# Fitting a minibinder to a Nannocystis receiver domain

The starting design was a 66-residue minibinder that laid a helix, three strands and a loop against a mostly helical face of its target, a response regulator receiver domain-containing protein from Nannocystis. All structures and binding changes were computed, not measured.

Target: MPTILIIEDQSEIRGITAVLLRREGYIVEEARSGEEALTFLRHSDRDPCLILVDLMMPVLGDWDVVDALRDEDRILALPVVVLSAAHPKVAPPGIAAFVRKPIDFDLLLGLVRRYCGPGAGG

Starting design: SPQAAAVRALKRRLQEQFGPDRVRERPSPDPPPAPGERAEIEVIPGFRIRVIVNERGRIVRLEPIQ

Computed backbone of the complex, before any changes:
């Protein structure tokens, strides 16, 4: 089954998003920070098909999570989608997509299907 | 009440995430006789959660509703 990694610090939002994607037939791994996400990626034998990053985006310099993900050669190839309420003036290169909040879940599922294929059972 | 405030705060965060037009609060279909407040939030069309809040205003459980 295709695996999605979610990086989201708000536990209720993270849990609800995970349930929504699991209902669509995906395995969802949850991380509350970039550090947790990197620990998972370094210890997992299976790469996620997609990484969702849901960060507060006050300024460009707070994209340390995205930069850290790109410092690992194996991880560099993984598609990263950033969910953002802010409109950044400059985005790090290598982001597969930006999704502006509020999130249209049908649009999010379209992106997920693009990178992960259909979920199991569906 | 602290329970209602907790539900309102969660609703606001969900509205910021998924949009105010999609996130709706609904009465619980099986209200409990015991203390504590329950609320039902439709996060997106067709996906609802039951929110269980203790008397101190902490969310103690989120239950998907089938």
């Amino acid at each position: 089954m295709p695996t999605i990694l979610i990086i989201e610090d708000q536990s209720e939002i993270r849990g609800i998003t995970a349930v929504l994607l699991r209902r669509e037939g995906y395995i969802v791994e949850e991380a509350r920070s970039g550090e947790e996400a990197l620990t998972f990626l370094r210890h997992s034998d299976r790469d996620p098909c997609l990484i969702l990053v849901d960060l507060m985006m006050p300024v460009l310099g707070d994209w340390d999570v995205v930069d850290a993900l790109r410092d690992e050669d194996r991880i560099l190839a993984l598609p990263v989608v950033v969910l953002s309420a802010a409109h950044p003036k400059v985005a790090p290169p290598g982001i597969a997509a930006f999704v502006r909040k509020p999130i249209d879940f049908d649009l999010l599922l379209g992106l997920v299907r693009r990178y992960c294929g259909p979920g199991a059972g569906g | 009440s602290p329970q209602a405030a907790a539900v309102r705060a969660l609703k606001r965060r969900l509205q910021e995430q998924f949009g105010p037009d999609r996130v709706r609060e609904r009465p619980s279909p099986d209200p409990p006789p015991a203390p504590g407040e329950r609320a039902e939030i439709e996060v997106i069309p067709g996906f609802r959660i039951r929110v269980i809040v203790n008397e101190r205003g902490r969310i103690v459980r989120l239950e998907p509703i089938q």

On the binder's first helix, Q17 hydrogen-bonded to target D54 and K101 and, backbone to backbone, to target I103. R13 formed a salt bridge with target E12, while hydrophobic side chains covered target I13, I16, V19, L20 and F105.

Residues belong to the binder unless marked as the target's. Each design was built on and compared with the working design, the best so far, which changed only where stated.

## 1. E16K+F18S

In the helix, E16 grazed target K101 and P102, and F18 rested on target L20. Predicted binding was greatly reduced. No reliable pose emerged, perhaps because serine left hydrophobic surface uncovered, though the charge reversal may have contributed.

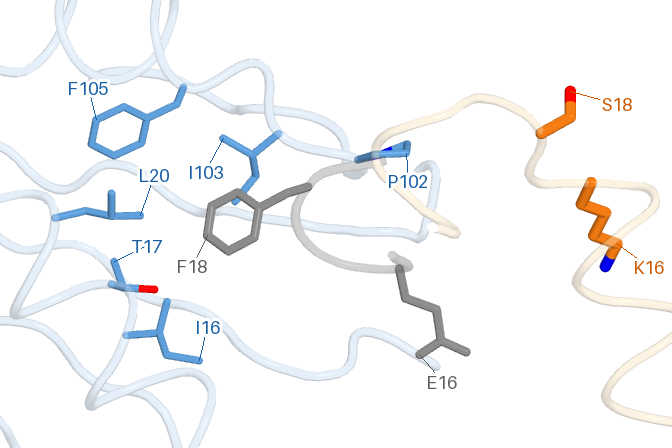
E16K+F18S overlaid on the earlier pose, with old side chains gray, new ones orange, and target residues, including L20 and P102, blue. Here and below, any dashes link polar atoms that lie close in one sampled model; some don't hold up in repeat predictions, and the text doesn't count them.

## 2. F18Y+G19R

F18 touched target L20, and loop residue G19 brushed target P102. Predicted affinity was lower. Y18 hydrogen-bonded to target T17 and R19 formed a salt bridge with target D104, so the contacts did not explain the loss.

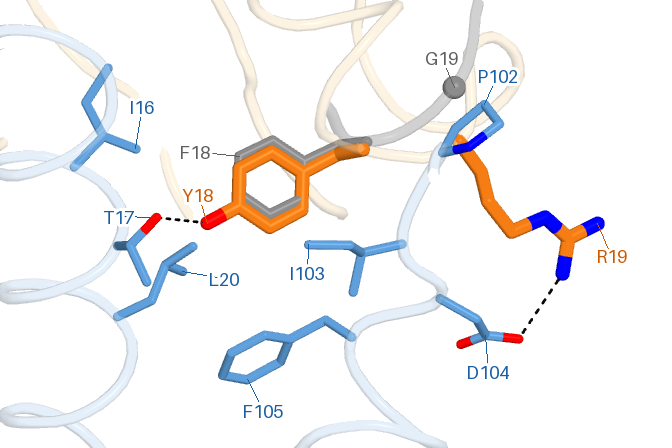
F18Y+G19R near target T17, L20 and D104.

## 3. A9R+F47H

Helix residue A9 had no steady contact, while loop residue F47 lay against target V19, L20 and R23. Predicted binding was essentially unchanged. R9 stayed free, and H47 traded target V19 for a possibly compensating hydrogen bond to target E24.

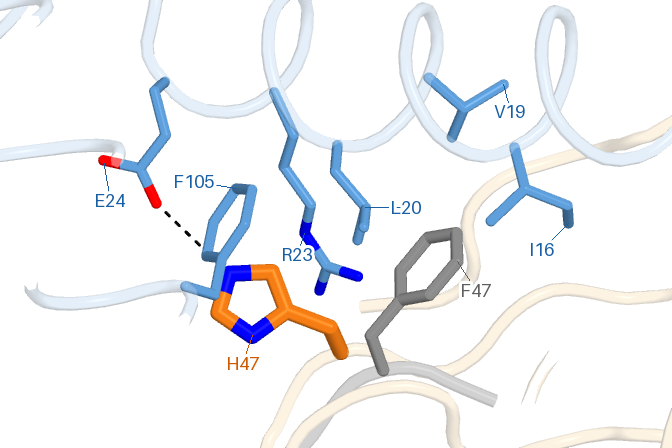
F47H near target L20, R23 and E24.

## 4. F18G+L62I

F18 met target L20, and L62, on the third strand, met target E12 and I16. The predicted loss was large. No dependable pose remained; glycine may have both removed packing and loosened the helix.

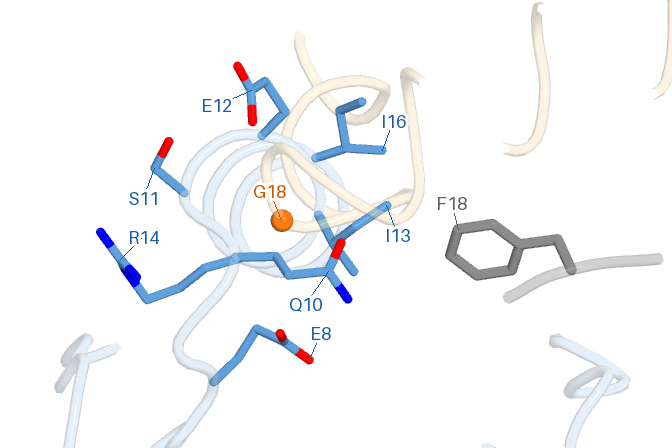
F18G overlaid on the earlier pose, with target E12, I13 and I16.

## 5. R13K+F18Y

R13 paired with target E12, and F18 touched target L20. The replacements were predicted to be harmless. K13 kept the salt bridge, and Y18 kept its packing while hydrogen-bonding to target T17. Preserving charge and ring probably sufficed.

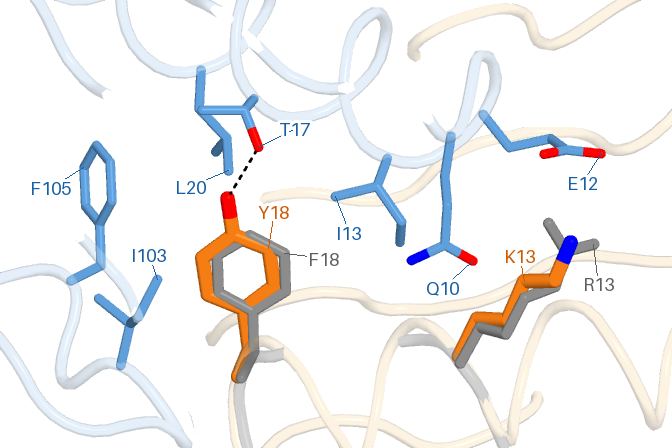
R13K+F18Y near target E12, T17 and L20.

## 6. F47L+L62E

F47 covered target V19, L20 and R23; L62 covered target E12 and I16. Predicted affinity stayed about level. L47 kept the same partners, suggesting that a ring was unnecessary. E62 was apparently tolerated beside the like-charged target E12.

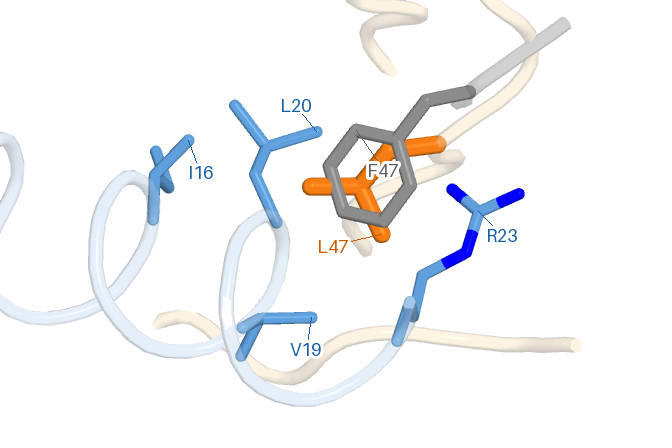
F47L near target V19, L20 and R23.

## 7. R13F+P64I

R13 bridged to target E12, and P64, on the third strand, touched target V19. This design was predicted to bind far more weakly. Its placement was uncertain, possibly reflecting the lost charge pair or an altered strand.

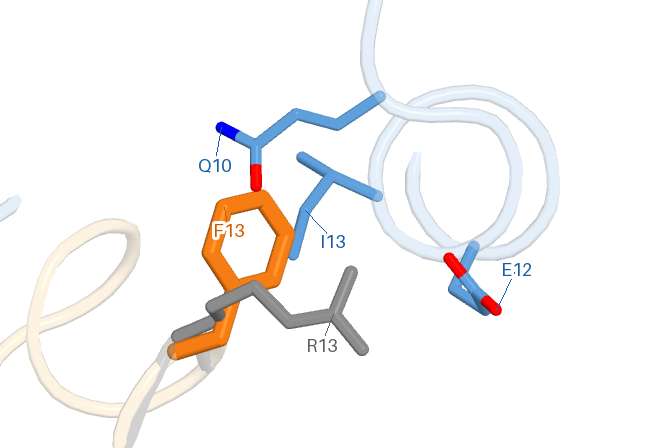
R13F overlaid on the earlier pose, near target E12 and I13.

## 8. L10Y+R13S

Helix residues L10 and R13 both contacted target E12. A large predicted loss followed, with no trustworthy pose. Serine could not form the salt bridge, and tyrosine may have crowded the site.

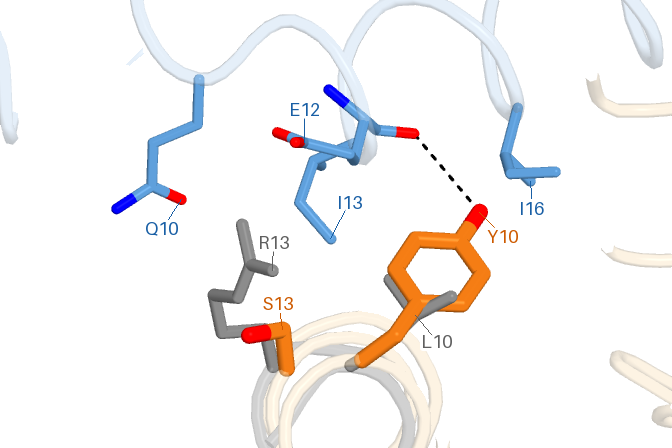
L10Y+R13S near target E12 and I13.

## 9. I44V+G57D

I44, on the first strand, touched target L20 and F105; loop residue G57 had no steady partner. Predicted binding was improved, and this became the working design. V44 retained only target F105 and D57 made no lasting contact, leaving the gain unexplained.

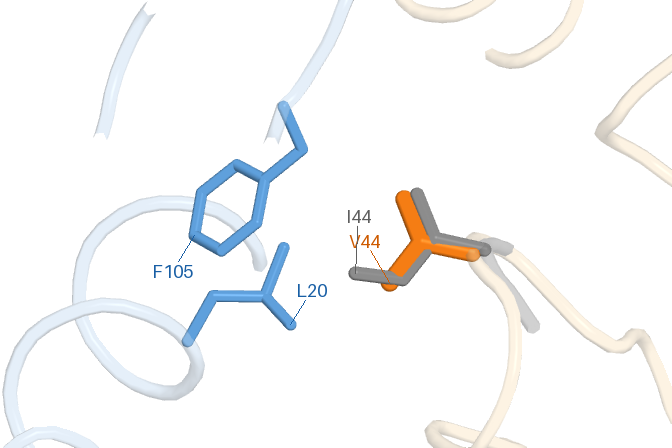
I44V near target L20 and F105.

## 10. R13N+F18L

R13 still paired with target E12, and F18 lay on target L20. Predicted affinity was much lower. No clear pose was found, plausibly because charge and ring were removed together.

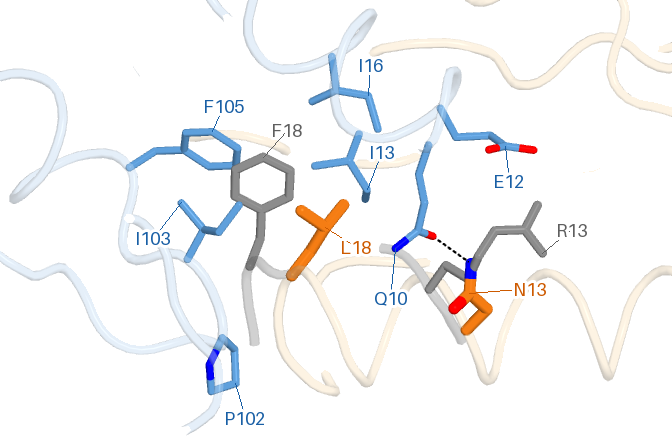
R13N+F18L near target E12, I16 and I103.

## 11. L14V+Q17L

Helix residue L14 touched target I13 and I16, while Q17 hydrogen-bonded to target D54, K101 and I103. The pair was predicted to be very harmful. The binder lacked a reliable pose, perhaps because leucine's side chain cannot hydrogen-bond and valine suits helices poorly.

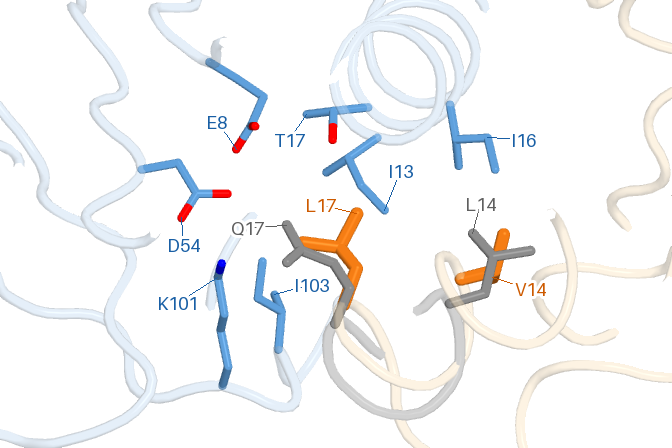
L14V+Q17L near target I13, I16, D54 and K101.

## 12. Q15V+G19F

Q15, in the helix, and G19, just beyond it, only skimmed target P102. Predicted binding fell sharply, and the pose was unresolved. Such faint contacts explained little, but the turn may have needed glycine's flexibility, consistent with design 2.

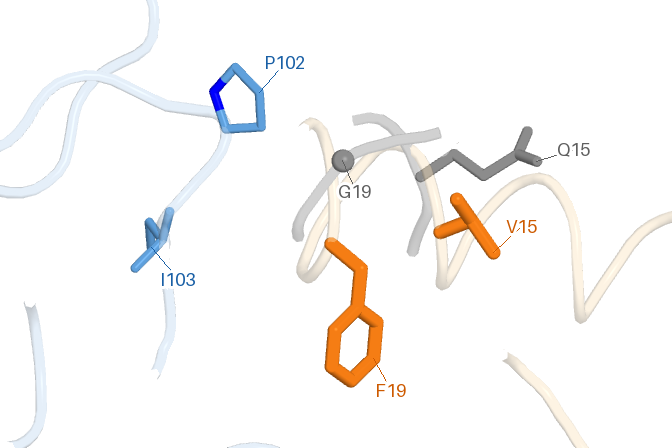
Q15V+G19F overlaid on the earlier pose, near target P102 and I103.

## 13. P45Y+V51I

Neither loop residue P45 nor second-strand V51 steadily touched the target. The design was predicted to bind far more tightly and became the working design.

Y45 lay against target L20 and F105, and I51 grazed target I16. Elsewhere, F18, I49 and I59 reached target I16, V19 and E12, respectively, while R13 lost its salt bridge and L14 its packing. The new ring probably helped by covering hydrophobic surface, though neither replacement was tested alone.

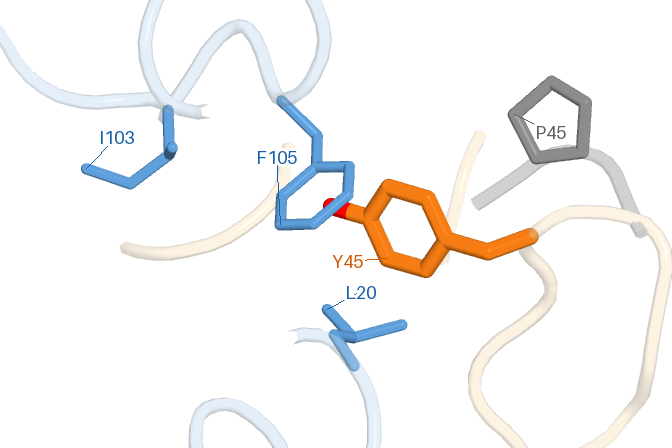
P45Y near target L20, I103 and F105.

## 14. R13L+I49V

R13 now only brushed target Q10, I13 and M56, whereas second-strand I49 pressed against target I16 and V19. The predicted loss was large. L13 remained peripheral and V49 scarcely reached target V19, suggesting that the shorter valine left a gap.

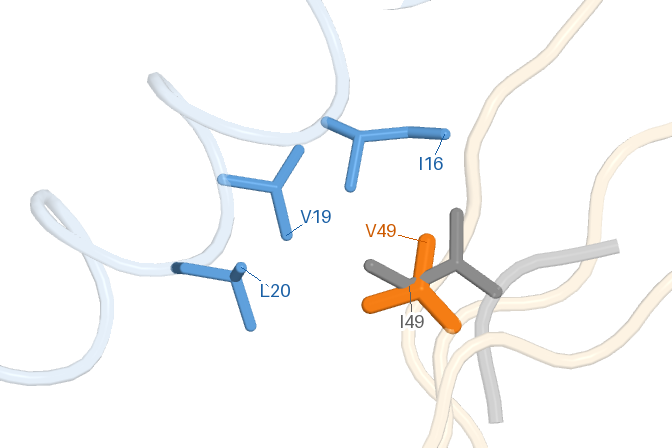
I49V near target I16 and V19.

## 15. F47W+I49S

F47 contacted target V19, L20 and R23, and I49 target I16 and V19. Predicted affinity dropped steeply. W47 lost target L20 and S49 lost target V19, so a bulkier ring beside a small polar residue probably fitted this patch poorly.

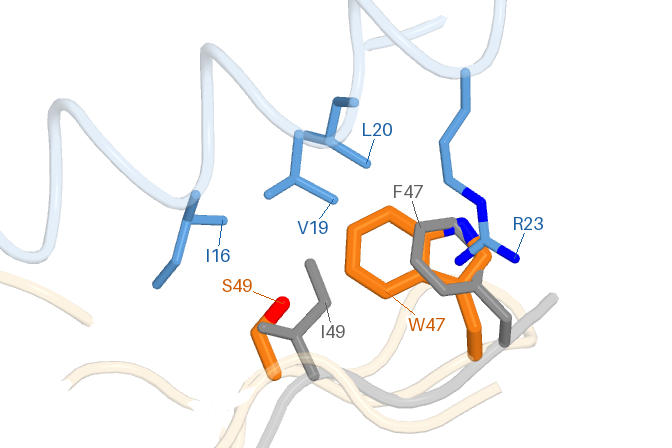
F47W+I49S near target I16, V19, L20 and R23.

## 16. I49F+L62K

I49 sat on target I16 and V19, and L62 on target E12, G15 and I16. Much weaker binding was predicted, without a credible pose. Phenylalanine may have overfilled the space, outweighing any attraction between lysine and target E12.

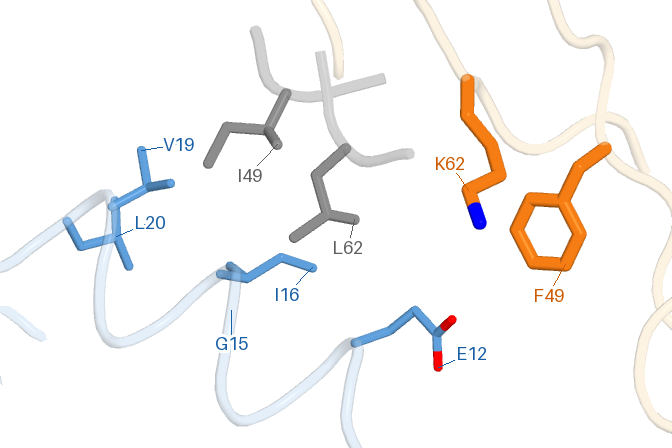
I49F+L62K overlaid on the earlier pose, near target E12, I16 and V19.

## 17. E16Y+Q17I

E16 lightly touched target K101 and P102, while Q17 retained its hydrogen bonds to target D54, K101 and I103. Predicted binding was greatly reduced. No convincing pose emerged; as in design 11, losing glutamine's polar side chain was a likely cause.

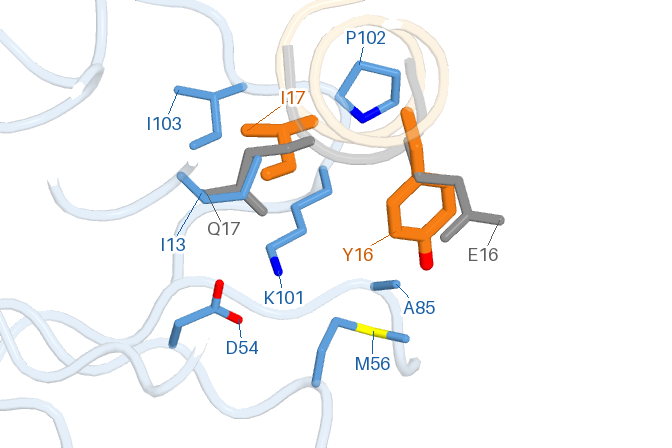
E16Y+Q17I near target D54, K101 and P102.

## 18. R8E+Y45P

Helix residue R8 had no steady contact, and Y45 covered target L20 and F105. The result was a large predicted loss. Neither new residue engaged the target, although R13 regained its salt bridge. With I51 still present, this supported a role for tyrosine, without excluding an effect of R8E.

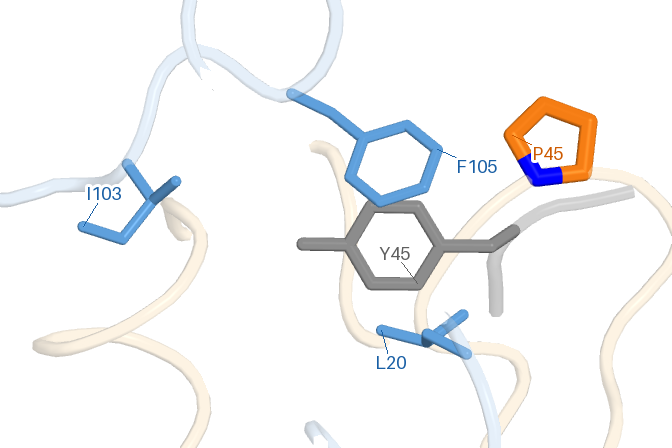
Y45P near target L20 and F105.

## 19. Y45I+I51F

Y45 rested on target L20 and F105, and I51 grazed target I16. Predicted affinity was far lower. I45 kept the same partners and F51 packed against target E12 and I16, so the contacts gave no clear reason, though I59 lost target E12.

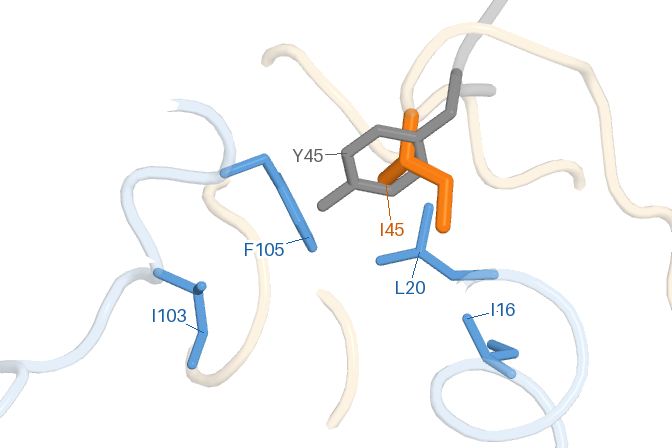
Y45I near target L20 and F105.

## What the target wanted

The best was design 13, carrying I44V+P45Y+V51I+G57D. It had a confidently modelled interface and was predicted to bind far more tightly than the start.

Final design: SPQAAAVRALKRRLQEQFGPDRVRERPSPDPPPAPGERAEIEVVYGFRIRIIVNERDRIVRLEPIQ

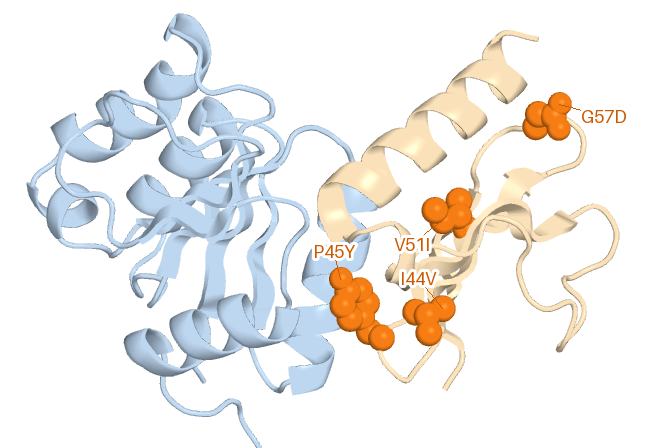
The final complex, with the target pale blue, the binder pale orange and side chains differing from the start as orange spheres.

The predictions favored a polar anchor beside a closely fitted hydrophobic surface, although paired replacements made each position's role an inference. Glutamine at binder position 17 supplied the anchor against target D54, K101 and I103. The surface covered target I16, V19, L20 and F105, preferably with an aromatic residue at 18, tyrosine at 45 and isoleucine at 49. L10, V43, I59, L62 and P64 added packing, and Q66 hydrogen-bonded to target R23. Binder position 47 accepted phenylalanine, leucine or histidine.

The predictions argued against making binder position 17 hydrophobic, removing the ring at 18 or 45, replacing G19, or resizing I49. They also favored arginine or lysine at 13: every design without that charge showed a large predicted loss, even though the best design lacked the original salt bridge.